The binder covers a surface of a Brevibacterium DUF3024 domain-containing protein where helices rich in charged residues meet strands and loops bearing several nonpolar side chains.

Target sequence: MAIPERDIRRIEEWCLEHSPEELRQRTYVTCTVSRLLVTISLWNLCPGRSGEDHDWIEETFARLRYTASRGEWSIYRMNRNLRWRYYDLFMPSPDINAALRCIDRDETFAFWG

The starting design is an antibody Fv: VH: EVQLVQSGAEVKKPGASVKVSCKASGYRSRFKSAYWVRQAPGQGLEWIGEIYVFYGLTNFNEKFKSRATLTVDTSTSTAYLELSSLRSEDTAVYYCARKITETYWGQGTLVTVSS VL: DIQMTQSPSSLSASVGDRVTITCKASQNIYSRLAWFQQKPGKAPKGLIYSADILQSGVPSRFSGSGSGTDFTLTISSLQPEDFATYYCQQYYSKPWTFGQGTKVEIK

Numbering is sequential along each chain. Binder residues are marked VH or VL, and unmarked residues belong to the target. All structures and changes in binding described here are computational predictions, not experimental observations.

Initially, CDR-H1 reaches the patch around His18, Leu42 and Trp112, while CDR-H2 lies along Pro20, Glu22 and Leu23. CDR-H3 meets His18, Arg101, Asp104 and Arg105, and VL extends the footprint to Arg10, Glu17 and Asn97. Each trial edits, and is compared with, the best design so far, called the incumbent.

## Trial 1: VH 52 and VL 31

With glycine in place of VH Tyr52 and asparagine in place of VL Ser31, the design greatly underperforms in silico. The CDR-H2 tyrosine rests against Pro20, Glu22 and Leu23, whereas the CDR-L1 serine only grazes Glu13. The variant cannot be placed reliably on the target. Loss of the ring is a plausible cause, although the edits are not separated.

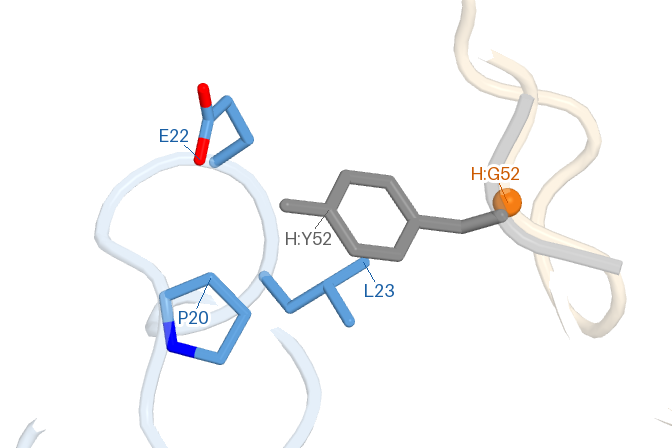
Glycine in place of VH Tyr52, overlaid on the incumbent's pose, with the old residue gray, the new one orange and target Pro20, Glu22 and Leu23 blue. Here and below, any dashes link polar atoms that lie close in one sampled model; the text follows the consensus of the predictions, so the two can differ.

## Trial 2: VH 50 and VH 57

Aspartate in place of VH Glu50, with arginine in place of VH Leu57, is predicted to be severely damaging. In the incumbent's CDR-H2, the glutamate sits near the like-charged Glu22 and the leucine leans on it. The variant binds in a different modelled orientation, with the aspartate against Phe109 and the arginine hydrogen-bonded to the Arg105 backbone. These contacts apparently do not compensate for the original arrangement.

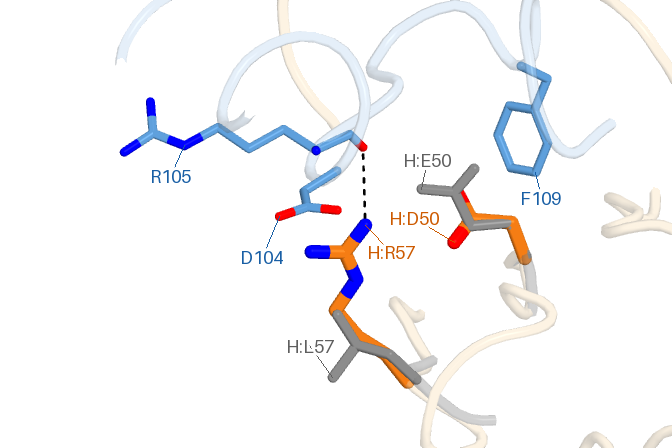
Arginine in place of VH Leu57 and aspartate in place of VH Glu50 near Asp104, Arg105 and Phe109, with the incumbent overlaid on the new pose.

## Trial 3: VL 50

Lysine in place of VL Ser50 underperforms by a wide margin in silico. This CDR-L2 serine hydrogen-bonds to Glu17. A lysine could in principle form a salt bridge there, but no dependable binding mode emerges. The long, positive side chain may lack room or be repelled by nearby Arg10.

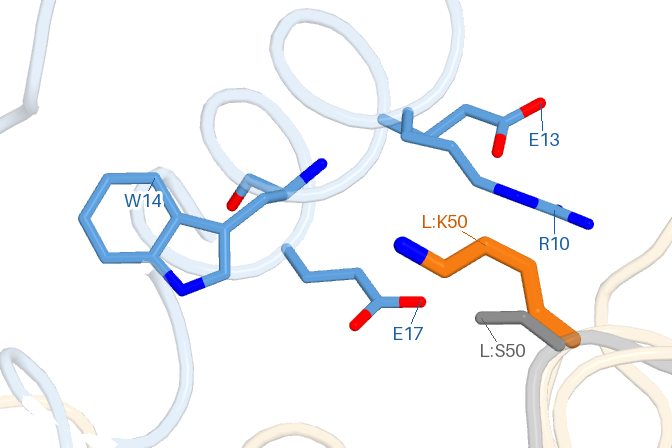
Lysine in place of VL Ser50, with Arg10, Glu13, Trp14 and Glu17.

## Trial 4: VH 28 and VH 100

Combining asparagine in place of VH Arg28 with proline in place of VH Ile100 is predicted to be highly damaging. The CDR-H1 arginine has no consistent partner, while the CDR-H3 isoleucine lies against His18. The variant's placement is uncertain. Proline restricts the backbone and could distort its loop, but either edit may contribute.

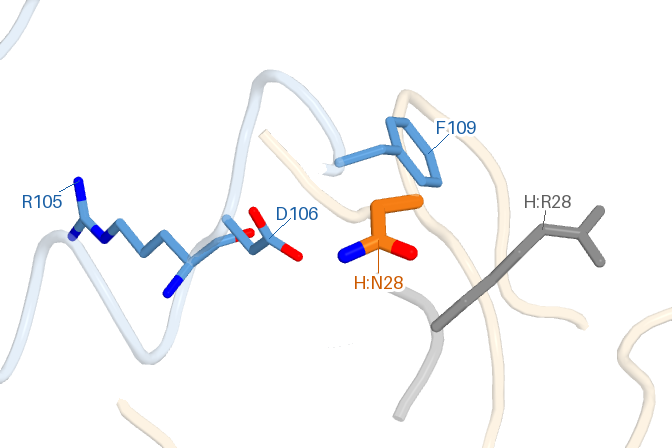
Asparagine in place of VH Arg28, overlaid on the incumbent's pose beside Arg105, Asp106 and Phe109.

## Trial 5: VL 91

Aspartate in place of VL Tyr91 is predicted to be tolerated, with no clear gain, and is not kept. The CDR-L3 tyrosine only brushes Glu17, and the aspartate makes no persistent contact. The ring therefore seems to contribute little.

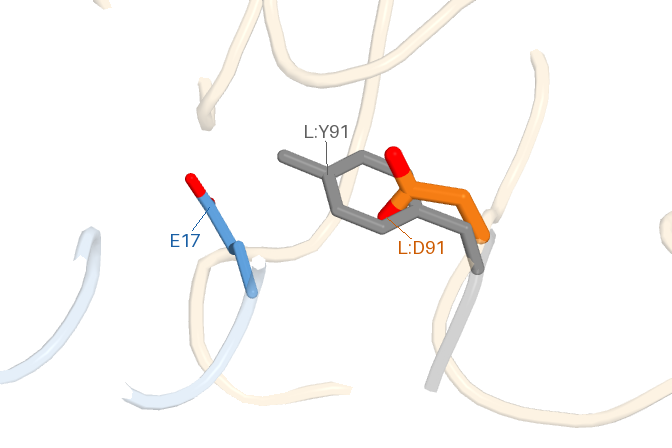
Aspartate in place of VL Tyr91, near Glu17.

## Trial 6: VH 50 and VH 52

A variant with proline in place of VH Glu50 and histidine in place of VH Tyr52 underperforms severely in silico. It removes the acid near Glu22 but also shrinks the ring covering Pro20, Glu22 and Leu23, and its binding geometry is unresolved. Poorer packing or backbone strain from proline may outweigh any relief of repulsion.

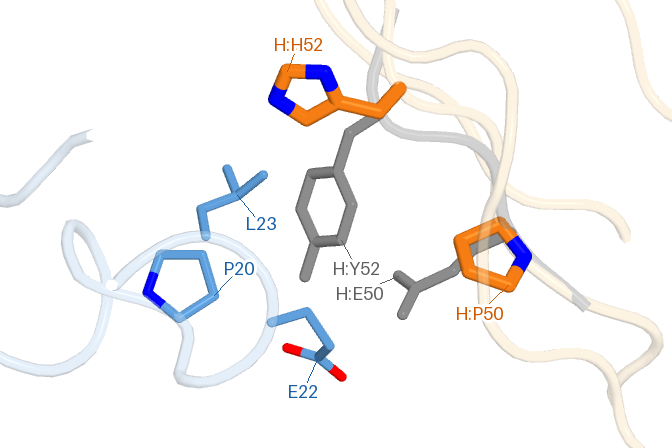
Histidine in place of VH Tyr52 and proline in place of VH Glu50, overlaid on the incumbent's pose beside Pro20, Glu22 and Leu23.

## Trial 7: VH 57 and VH 100

With valine in place of VH Leu57 and valine in place of VH Ile100, the design outperforms the incumbent in silico, and both edits are carried forward. The contact at VH 57 moves from Glu22 to Leu23, a more natural partner for a nonpolar side chain. VH Val100 retains His18 and adds Asp104.

CDR-H1 also gains: VH Arg28 meets Asp106, and VH Ser29 lies against Trp112 and forms a backbone-to-backbone hydrogen bond with Asp104. Smaller side chains may let the Fv settle closer, though neither valine can be credited alone.

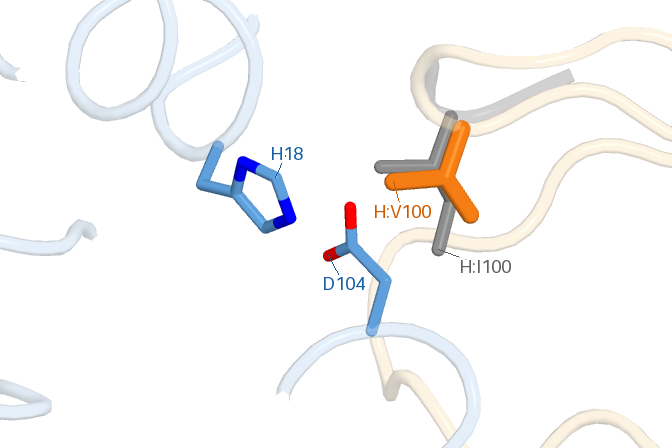
Valine in place of VH Ile100, with His18 and Asp104.

## Trial 8: VH 29 and VL 91

Aspartate in place of VH Ser29, together with asparagine in place of VL Tyr91, is predicted to be very damaging. The aspartate loses the backbone bond to Asp104 and only skims Trp112. Its CDR-H1 neighbours lose contacts with Asp106, Trp112 and Leu23, and new hydrogen bonds from VH Tyr55 and VL Ser56 do not rescue the design. The asparagine gives up only a faint contact with Glu17. Since VL 91 accepts aspartate in trial 5, suspicion falls on the new VH charge near acidic Asp104.

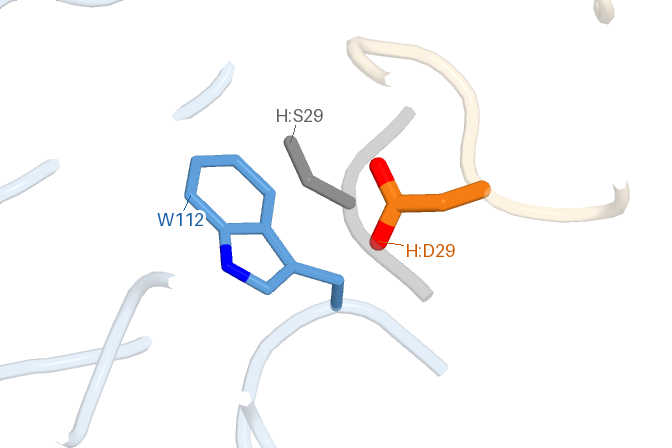
Aspartate in place of VH Ser29 near Trp112, with the incumbent overlaid on the new pose.

## Trial 9: VH 101

Asparagine in place of VH Thr101 underperforms in silico. Both residues hydrogen-bond to Asp104 from CDR-H3, but the variant loses the backbone bond between VH Ser29 and that same aspartate. The longer side chain may preserve its own bond while displacing CDR-H1.

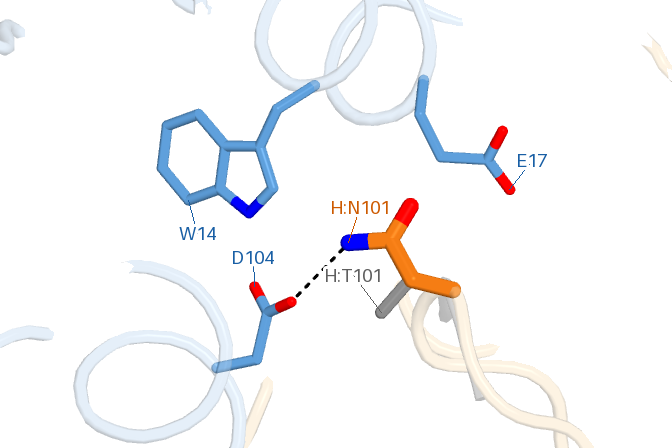
Asparagine in place of VH Thr101, with Trp14, Glu17 and Asp104.

## Trial 10: VH 27

Leucine in place of VH Tyr27 roughly matches the incumbent in silico, so tyrosine stays. This CDR-H1 tyrosine has only a glancing contact with Arg105, whereas leucine rests against Asp104 and Arg105. The added contact brings no predicted benefit, and the structures do not show why.

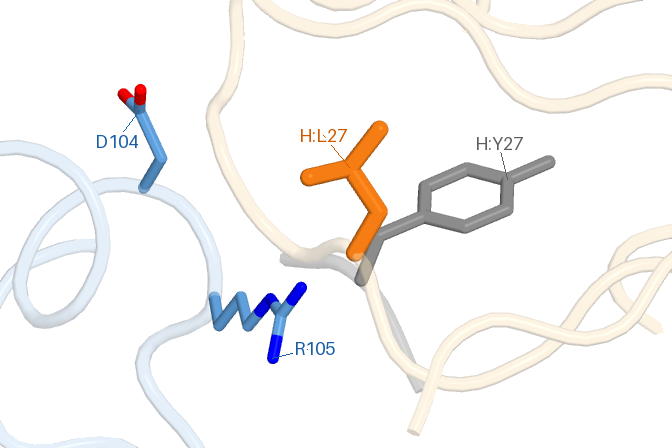
Leucine in place of VH Tyr27, beside Asp104 and Arg105.

## Trial 11: VH 52

Leucine in place of VH Tyr52 is predicted to be severely damaging. Leucine keeps the contact with Leu23 but loses Pro20 and Glu22. This isolated edit suggests that nonpolar character is insufficient and that the broad tyrosine ring is needed to span the patch, consistent with the glycine and histidine variants.

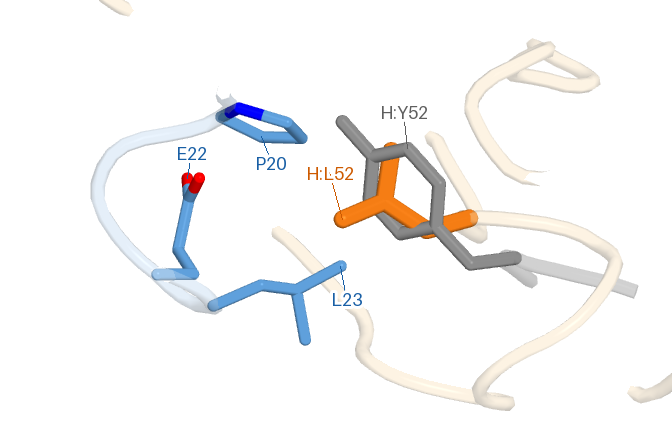
Leucine in place of VH Tyr52, with Pro20, Glu22 and Leu23.

## Trial 12: VH 30 and VH 55

With alanine in place of VH Arg30 and aspartate in place of VH Tyr55, the Fv underperforms heavily in silico. The CDR-H1 arginine lies along Leu42 and Trp112 and hydrogen-bonds to the Trp112 backbone. The CDR-H2 tyrosine covers Leu23 and Thr27 while its backbone bonds to Arg26. No reliable complex is obtained for the variant. Both edits remove substantial packing surface, so either could be responsible.

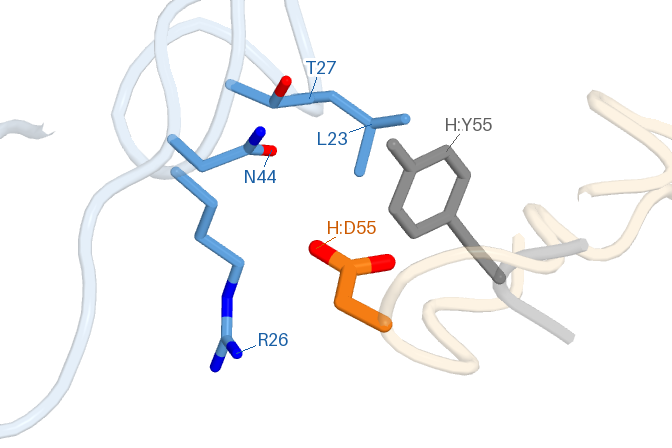
Aspartate in place of VH Tyr55, with Leu23, Arg26, Thr27 and Asn44.

## Trial 13: VH 55 and VL 52

Histidine in place of VH Tyr55, paired with threonine in place of VL Asp52, is predicted to be damaging. Histidine still covers Leu23 and Thr27, but the backbone bond to Arg26 disappears. In CDR-L2, neutral threonine forfeits the aspartate's salt bridge with Arg10. The bond between VH Ser29 and Asp104 is also lost, leaving several possible causes.

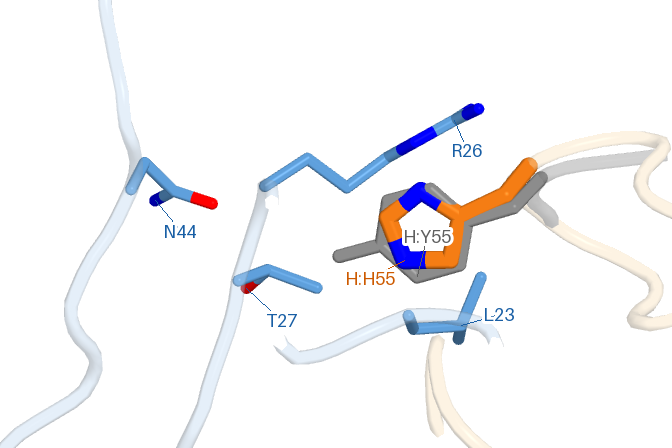
Histidine in place of VH Tyr55, with Leu23, Arg26, Thr27 and Asn44.

## Trial 14: VH 59 and VH 102

The design carrying tyrosine in place of VH Asn59 and glutamine in place of VH Glu102 greatly underperforms in silico. In CDR-H2, the bulky tyrosine loses the asparagine's hydrogen bond to Glu22 and hardly contacts it. In CDR-H3, glutamine still lies against Arg101 but lacks the charge for the salt bridges to Arg101 and Arg105. VL Lys94 gains packing against Glu22, while CDR-H1 loses contacts with Asp104, Asp106 and Trp112. Either edit could underlie the decline.

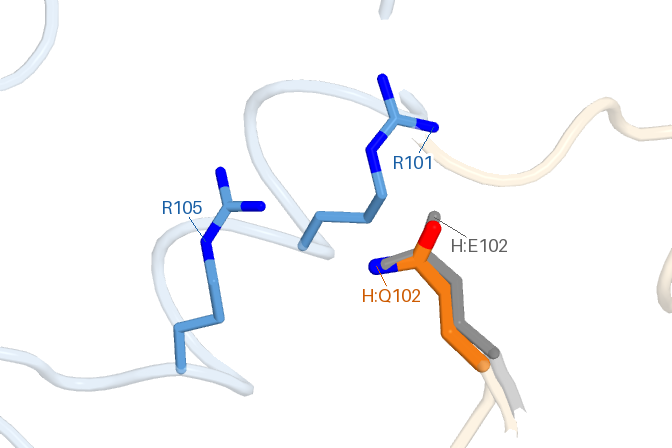
Glutamine in place of VH Glu102, beside Arg101 and Arg105.

## Trial 15: VH 55 and VH 102

Phenylalanine in place of VH Tyr55, with leucine in place of VH Glu102, is predicted to be highly damaging. The first edit removes a hydroxyl from the ring over Leu23 and Thr27, and the second removes the acid paired with Arg101 and Arg105. The new contacts cannot be assigned with confidence. Loss of that charge is shared with trial 14, making it a likely but unisolated cause.

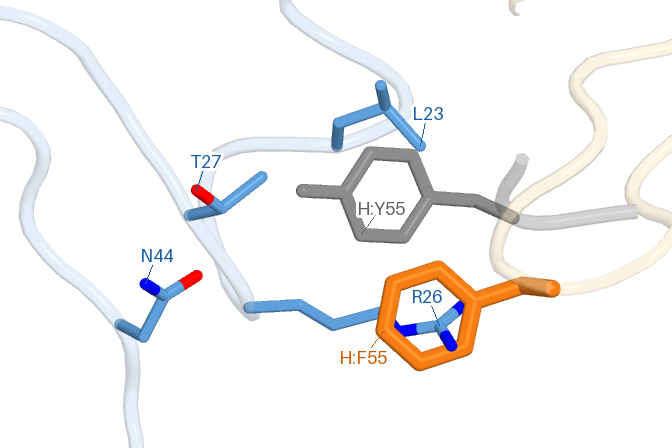
Phenylalanine in place of VH Tyr55, overlaid on the incumbent's pose beside Leu23, Arg26, Thr27 and Asn44.

## Trial 16: VH 28 and VH 33

Asparagine in place of VH Arg28, with threonine in place of VH Ser33, is predicted to be advantageous, and both join the incumbent. Asparagine keeps the backbone pairing with Arg105 and the packing against Asp106 and Phe109, and adds hydrogen bonds to the backbones of Arg105 and Asp106. Its short amide seems well suited to this exposed main chain. Elsewhere, VH Glu1 bonds through its backbone to Glu107, VH Ser29 presses against Asp104, and VH Tyr52 bonds to Glu22, although VH Asn59 loses its packing there.

Neither residue at VH 33, also in CDR-H1, consistently touches the target, but an indirect contribution remains possible. The result points to proline as the problem in trial 4, although the backgrounds differ.

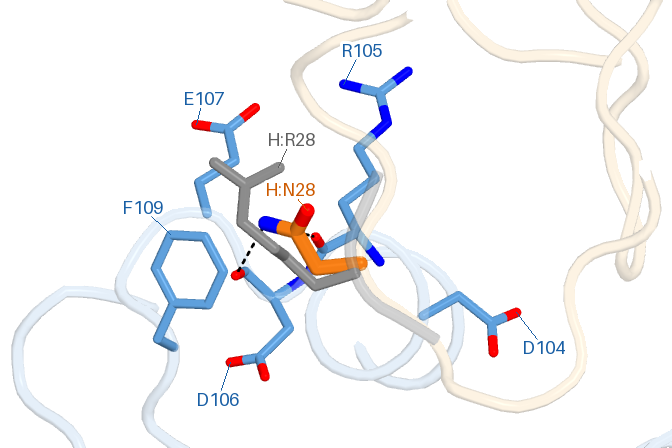
Asparagine in place of VH Arg28, with Asp104, Arg105, Asp106, Glu107 and Phe109.

## Trial 17: VH 29 and VH 31

With methionine in place of VH Ser29 and tyrosine in place of VH Phe31, the variant underperforms in silico. Methionine loses the serine's hold on Asp104 and Trp112. Tyrosine retains Leu42 and Trp112 but gives up His18, Pro20, Leu23, Thr27 and Val29. Neighbouring contacts rearrange, with VH Asn28 losing a bond to the Arg105 backbone and gaining one to Asp106. Extra bulk at VH 29, or a hydroxyl in a largely nonpolar pocket, may unseat CDR-H1.

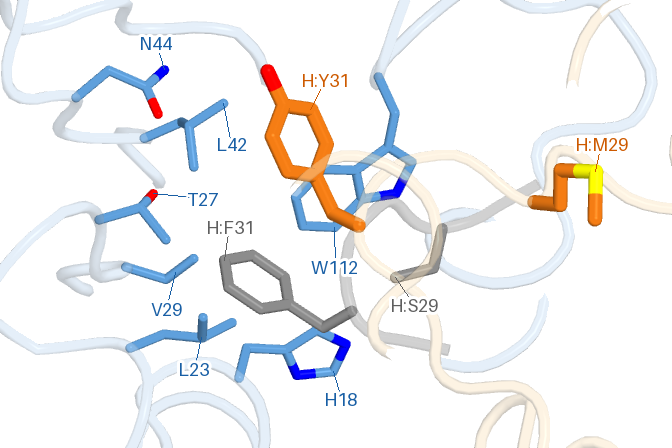
Tyrosine in place of VH Phe31 and methionine in place of VH Ser29, with His18, Leu23, Thr27, Val29, Leu42, Asn44 and Trp112.

## Trial 18: VH 31

Isoleucine in place of VH Phe31 outperforms the incumbent in silico and is kept. It retains His18, Pro20 and Trp112 but no longer reaches Leu23, Thr27, Val29 or Leu42. VH Asn59 regains its packing against Glu22, while VH Tyr52 loses its hydrogen bond there. A compact nonpolar side chain may fit with less strain, but the contacts alone do not explain the gain.

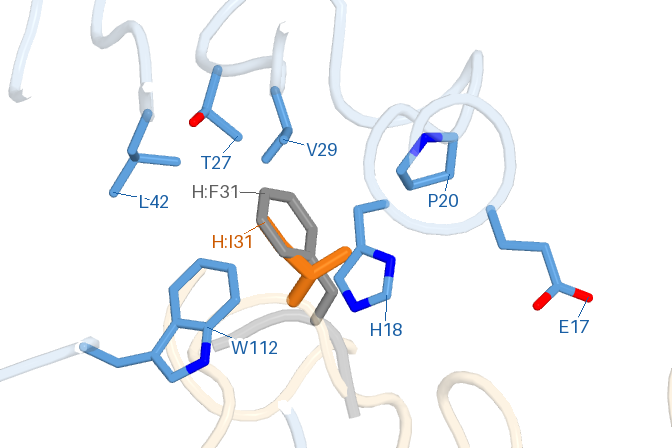
Isoleucine in place of VH Phe31, with Glu17, His18, Pro20, Thr27, Val29, Leu42 and Trp112.

## The resulting design

The best design is that of trial 18, which greatly outperforms the start in silico and has a confidently predicted interface. It carries VH Asn28, VH Ile31, VH Thr33, VH Val57 and VH Val100, with VL unchanged.

Final sequence: VH: EVQLVQSGAEVKKPGASVKVSCKASGYNSRIKTAYWVRQAPGQGLEWIGEIYVFYGVTNFNEKFKSRATLTVDTSTSTAYLELSSLRSEDTAVYYCARKVTETYWGQGTLVTVSS VL: DIQMTQSPSSLSASVGDRVTITCKASQNIYSRLAWFQQKPGKAPKGLIYSADILQSGVPSRFSGSGSGTDFTLTISSLQPEDFATYYCQQYYSKPWTFGQGTKVEIK

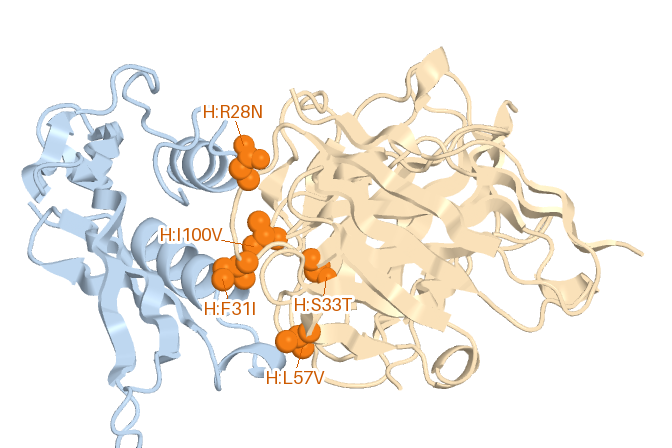
The final complex, with the target pale blue, the binder pale orange and side chains that differ from the start as orange spheres.

## What the target favors

The predictions favor a CDR-H1 that lies close along the target backbone from Asp104 to Asp106, with a short amide at VH 28 and a small, neutral serine at VH 29. At VH 31, facing His18, Pro20 and Trp112, isoleucine is preferred to phenylalanine. Around Leu23, they favor tyrosine at VH 52 and, less certainly, VH 55. Valines at VH 57 and VH 100 help as a pair.

Among polar contacts, they favor threonine at VH 101 facing Asp104 and an acid at VH 102 facing Arg101 and Arg105. The case for that acid, as for keeping VH Arg30 and VH Asn59, rests on combined edits.

The predictions argue against shrinking VH Tyr52 or placing lysine at VL 50, and more tentatively against charge or bulk at VH 29 and proline at VH 50 or VH 100. Overall, they favor a close fit that preserves backbone hydrogen bonds over simply adding side-chain contacts.